# Shaping a minibinder against a cupin barrel protein

The starting design is a 79-residue minibinder with three helices and a long loop. It lies across the strands of its target, a Cupin 2 conserved barrel domain-containing protein from the Patescibacteria group.

Target sequence: MKLHKKFNHDLPGVHVWGERGEVDIRINFGTFRAGEVFHPDPKHYHNDRTTYFCVLDGMLIVEVEGKEIIVNQDAMLEVSSMEVYRTIGVGGQGCIFVVIGSHNKPSRIVVEN

Starting design: SEKMSEESIKILKRIVSQLEIILEKFSDDAEEFLEFFKENFGDDDDGHYNINDFEDPEEFFDLMQRVLNLLKSVLKQQQ

Modelled complex:
């Protein structure tokens, strides 16, 4: 069974999380066990989205504006709109983390190296 | 440790409110919650690390409850 690929990107102001107007945030997550390979994101930013990295277990490594930031268990990293960032790794014991966007519309702008 | 701007606090409060609504709506049916979440992923700009291998609905529901609690604790620190 494949995951559905229907998203709200085709209908401005319509949310995938419920009835229109109830929920408009974006939620993604990662679960990495000890020794699992992490594939870094490309560098990117958003015009109008704030991104929150919430670490529940282990350690996440995020680069923001060229600066490497370690997000430990029970910490939250806020990345503002227009800041260039990427996830680059997890700690050696793995990581459980959630990424929350302030809206759920496609907005990612990839930065060339 | 860092002080959030007023706008960021407003955004985070909205996120908390929406998570509360979602978790309450599915509080008695973790299977429906997991299916709702899987069916309603947005277009994934960050898909390189967004791999969902949860098969236990109660574990996933508990994960999202922990997220809500973390966000609330951040807001409490900001007063």
């Amino acid at each position: 069974m494949k995951l559905h690929k229907k998203f709200n990107h085709d209908l401005p102001g319509v949310h995938v999380w419920g009835e229109r107007g109830e929920v408009d945030i974006r939620i993604n997550f990662g679960t990495f066990r000890a020794g699992e390979v992490f594939h870094p994101d490309p560098k990117h930013y958003h015009n109008d989205r704030t991104t929150y990295f919430c670490v529940l277990d282990g350690m996440l490594i995020v680069e923001v504006e060229g600066k490497e930031i370690i997000v430990n268990q029970d910490a939250m990293l806020e990345v503002s709109s227009m800041e260039v960032y990427r996830t680059i790794g997890v700690g050696g014991q793995g990581c459980i983390f959630v990424v929350i966007g302030s809206h759920n519309k496609p907005s990612r702008i990839v930065v060339e190296n | 440790s860092e002080k959030m701007s007023e706008e960021s606090i407003k955004i985070l409060k909205r996120i908390v409110s929406q998570l509360e609504i979602i978790l309450e709506k599915f509080s008695d049916d973790a299977e429906e919650f997991l299916e709702f979440f899987k069916e309603n992923f947005g277009d994934d700009d960050d898909g390189h690390y967004n791999i969902n291998d949860f098969e236990d609905p109660e574990e996933f529901f508990d994960l999202m409850q922990r997220v809500l609690n973390l966000l609330k604790s951040v807001l409490k620190q900001q007063q």

Helix 1 runs past target D24, I25 and Y52, while helix 2 meets target W17 and I27. The loop crosses target F29, and helix 3 rests on target C54, L56 and M76. All structures here, and every gain, loss or lack of change, come from computation rather than measurement. Each design makes one replacement in the baseline, the best binder so far.

## Helices 1 and 2

Problem: Binder N40, in helix 2, only grazes target W17. What does N40→Q do?

Solution: Computed binding holds steady, and the baseline stays. Glutamine hydrogen-bonds to the backbone of target G21 and touches target V23, but these additions bring no clear benefit.

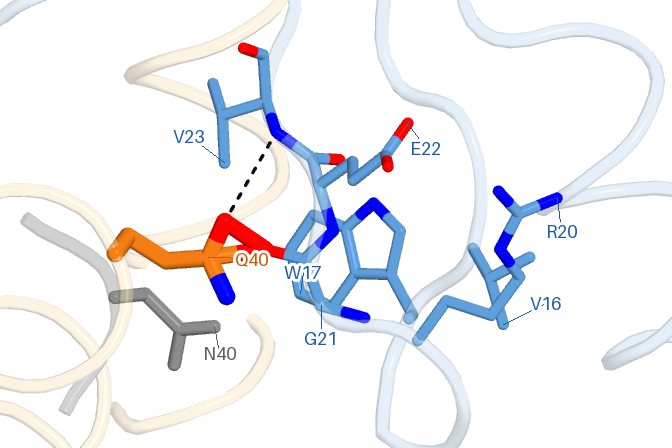
N40→Q near target W17, G21 and V23, with the old side chain gray, the new one orange and target residues blue. These views use one predicted model apiece and draw its polar contacts as dashes; only those that persist from model to model count as bonds in the text.

Problem: Binder L19, in helix 1, rests against target I25. How does L19→F fare?

Solution: This design is predicted to bind better and becomes the baseline. Phenylalanine contacts target I27 and I100, so its larger ring probably fills this hydrophobic patch more fully.

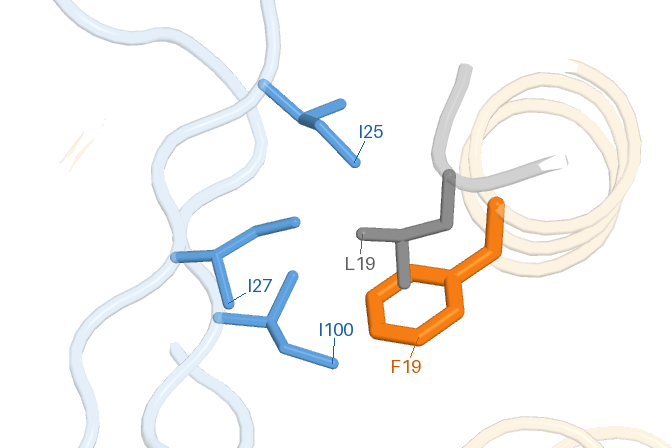
L19→F with target I25, I27 and I100.

Problem: Binder E35, in helix 2, has no lasting target contact. What follows from E35→I?

Solution: Expected affinity is about the same, so glutamate stays. Isoleucine finds no steady partner either, apparently leaving its hydrophobic surface unused.

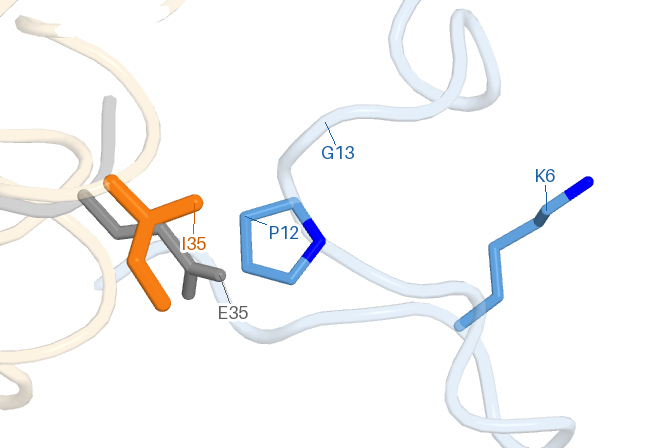
E35→I with target K6, P12 and G13.

Problem: Binder S8, in helix 1, hydrogen-bonds to target E78. What happens with S8→E?

Solution: Computed binding goes up, and the replacement is kept. Glutamate lies against target E78, bringing two negative charges together, so the local contacts do not explain the gain. Elsewhere, binder F41 picks up contacts with target G13 and R26.

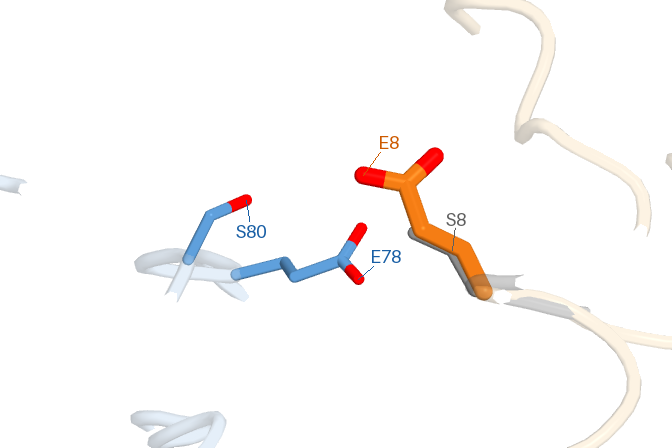
S8→E with target E78 and S80.

Problem: Binder E8 now sits beside the like-charged target E78. What about E8→V?

Solution: It is predicted to weaken binding greatly, so glutamate remains. Valine touches target Y52 and E78, but the binder shifts and its R66 loses a salt bridge to target D74. A hydrophobic, beta-branched residue may suit this helical site poorly.

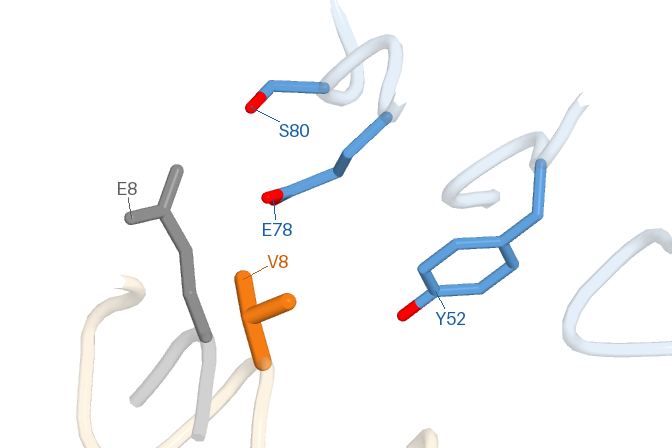
E8→V with target Y52, E78 and S80.

## The loop's aromatic residues

Problem: Binder F41 contacts target G13, V14, R26 and I27. What does F41→Y change?

Solution: The replacement is expected to enhance affinity and joins the baseline. Tyrosine still lies against target R26 and I27 and adds a hydrogen bond to the backbone of target I25. Its hydroxyl plausibly anchors the ring.

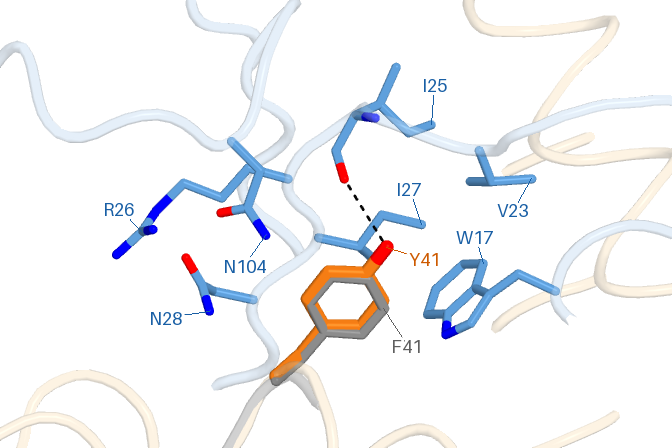
F41→Y with target I25, R26 and I27.

Problem: Binder Y49 spreads over target N28, F29, F97 and V99. How does Y49→E compare?

Solution: Computed binding goes down, and tyrosine stays. Of those partners, glutamate keeps only target N28, and the binder changes position. A charged group is probably a poor match for this largely hydrophobic surface.

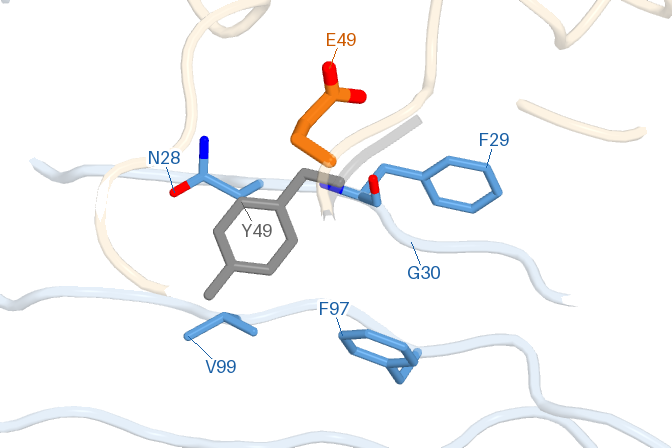
Y49→E with target N28, F29, F97 and V99.

Problem: Binder Y41 bonds to the backbone of target I25 and touches target R26 and I27. What comes of Y41→L?

Solution: The design is predicted to bind worse and is set aside. Leucine meets target H15 instead, and the binder moves. With neither ring nor hydroxyl, it seems unable to hold tyrosine's place.

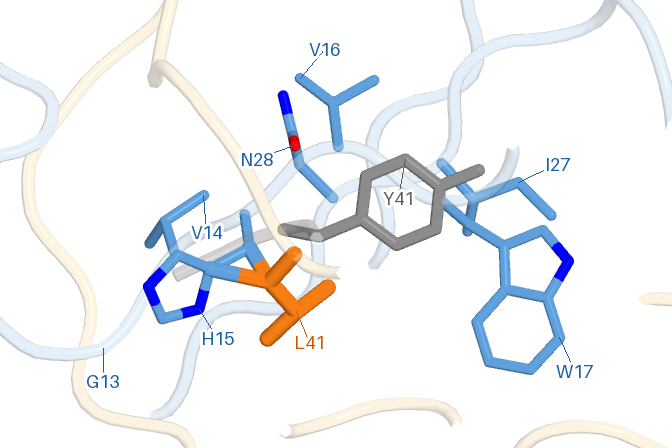
Y41→L with target H15, W17 and I27.

## Around target D24 and D74

Problem: Binder R14, in helix 1, forms a salt bridge with target D24 and a hydrogen bond to the backbone of target S102. What is the effect of R14→L?

Solution: Predicted binding hardly changes, and the baseline stands. Leucine merely brushes target G21 and V23, and binder Q18 loses its hydrogen bonds to target D24. New contacts, including a salt bridge from binder E8 to target K2, may compensate.

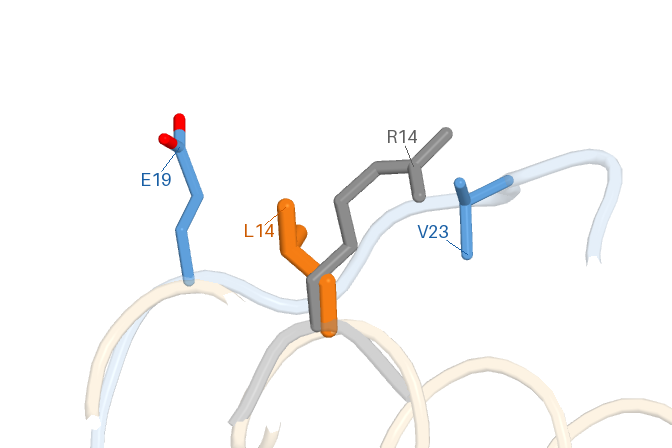
R14→L with target E19 and V23, the old binder overlaid on the new pose.

Problem: Binder Q18 touches target V23 and I25, and hydrogen-bonds to the target's D24 side chain and its D24 and I25 backbone. What does Q18→S do?

Solution: It is expected to reduce affinity, so glutamine stays. Serine keeps the packing but none of those bonds, and binder R14 loses its salt bridge. Serine is probably too short to reach the target backbone.

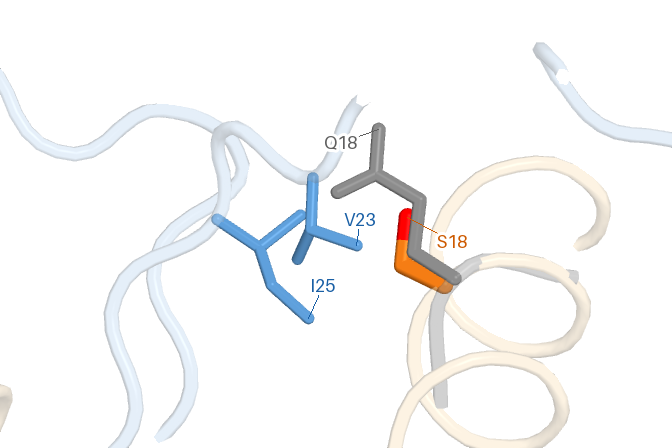
Q18→S with target V23 and I25, the old binder overlaid on the new pose.

Problem: Binder L70, in helix 3, lies against target C54, D74, A75 and M76. How does L70→N fare?

Solution: Computed binding stays roughly level, and leucine is retained. Asparagine hydrogen-bonds to target D74, which may offset the lost packing.

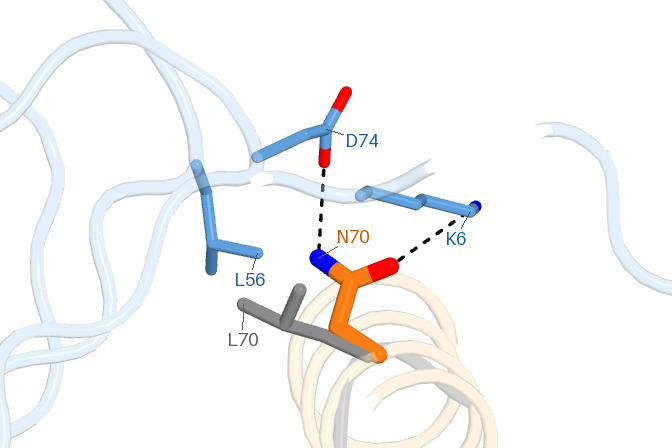
L70→N with target L56 and D74, the old binder overlaid on the new pose.

## The loop and helix 3

Problem: Binder G42, in the loop, makes only faint contact with target N28. What happens with G42→E?

Solution: The replacement is predicted to weaken binding and is dropped. Glutamate touches target P12 and bonds through its backbone to target R26, but binder Y41 loses its hold on target I25 and I27. Glycine's flexibility may be what lets its neighbor settle there.

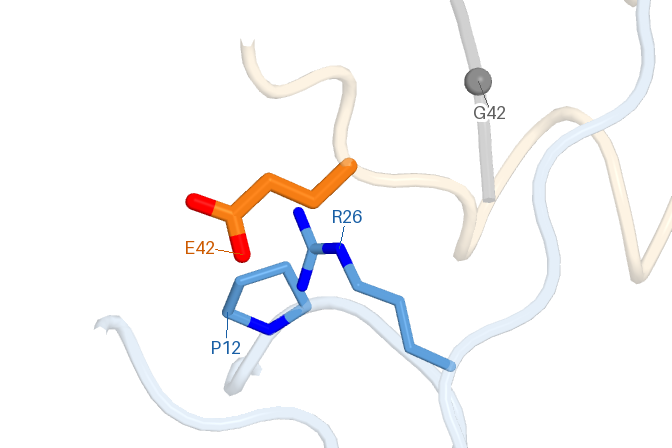
G42→E with target P12 and R26, the old binder overlaid on the new pose.

Problem: Binder F60, in helix 3, leans on target F29. What follows from F60→V?

Solution: Computed binding goes down, so phenylalanine stays. Valine still reaches target F29, but binder M64 loses contact with target V98. The smaller side chain may support the surrounding packing less well.

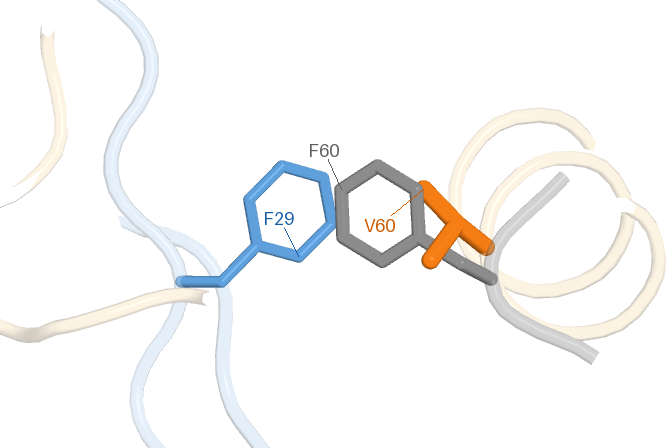
F60→V with target F29.

Problem: In the loop, binder Y49 covers target N28, F29, F97 and V99. What about Y49→I?

Solution: This design is predicted to bind worse and is not kept. Isoleucine contacts target N28 and F29 but, like glutamate, misses target F97 and V99. Hydrophobicity alone appears insufficient without the ring's reach.

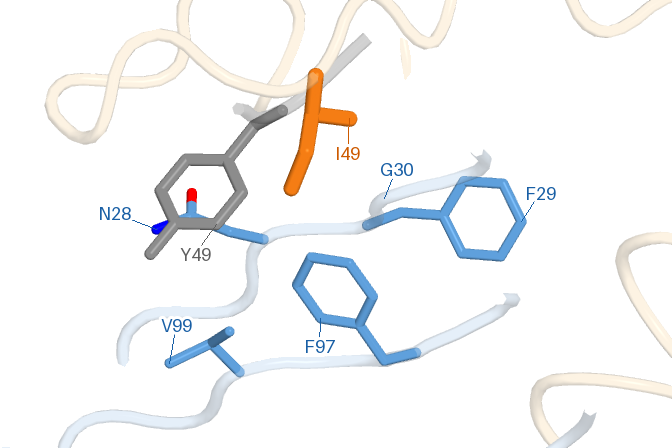
Y49→I with target N28, F29, F97 and V99.

Problem: Binder L71, in helix 3, touches target I100. What does L71→I change?

Solution: Expected affinity is essentially unchanged, and leucine stays. Isoleucine only skims target C54, M76 and I100, suggesting that close packing here contributes little.

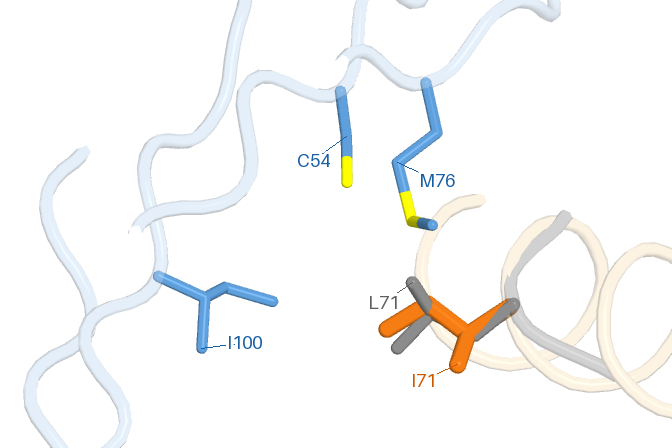
L71→I with target C54, M76 and I100.

Problem: Binder F54, in the loop, rests on target F29. How does F54→G compare?

Solution: The replacement is expected to reduce affinity and is discarded. Glycine has no stable target contact, and binder N50 loses its hydrogen bond to the backbone of target T31. The ring likely both covers the target and steadies the loop.

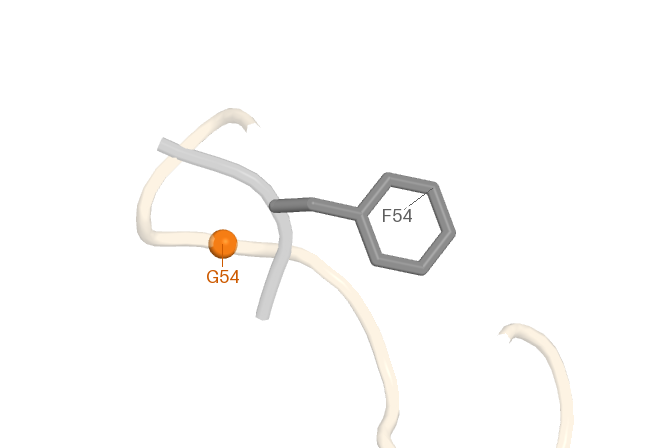
F54→G, the old binder overlaid on the new pose, with no target residue near enough to draw.

Problem: Binder F60 sets its ring against target F29. What comes of F60→I?

Solution: Computed binding goes down sharply, and the baseline is retained. Isoleucine still touches target F29, but the binder shifts and its M64 again parts from target V98. Both beta-branched replacements seem to lack the shape this helical position needs, though the contacts do not explain why isoleucine costs more.

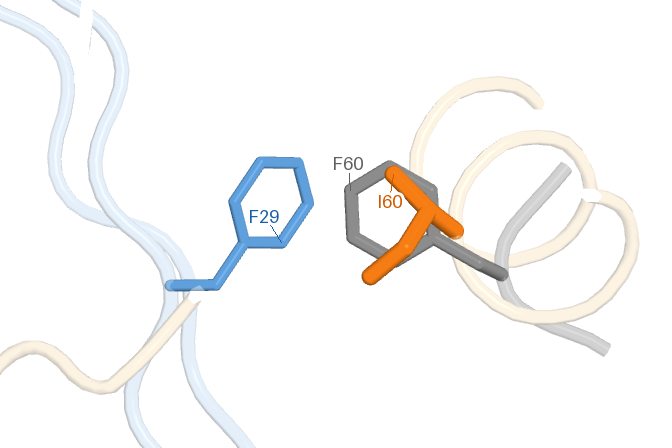
F60→I with target F29.

## The whole interface

The best design carries S8→E + L19→F + F41→Y and is predicted to bind far better than the start, with a confidently modelled interface.

Final design: SEKMSEEEIKILKRIVSQFEIILEKFSDDAEEFLEFFKENYGDDDDGHYNINDFEDPEEFFDLMQRVLNLLKSVLKQQQ

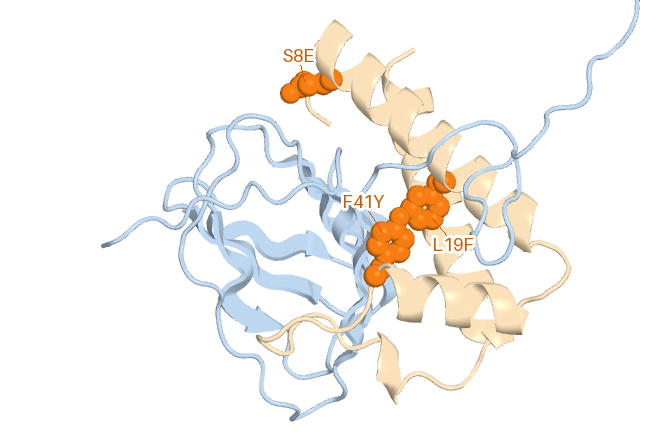
The final complex, with the target pale blue, the binder pale orange and the side chains of S8→E + L19→F + F41→Y as orange spheres.

The predictions favor aromatic rings over the target's hydrophobic strands: binder F19 on target I27 and I100, binder Y49 reaching target F97 and V99, and binder F54 and F60 around target F29. They also favor side chains that can hydrogen-bond to the backbone of target I25, as binder Q18 and Y41 do, with glycine at binder position 42. Glutamate does best of the residues tried at binder position 8, for reasons that remain unclear.

Binder positions 14, 35, 40, 70 and 71 each tolerate the one replacement tried, without gain. To preserve predicted binding, avoid giving up the rings at binder positions 41, 49, 54 and 60, shortening Q18 to serine, placing glutamate at 42 or putting valine at 8.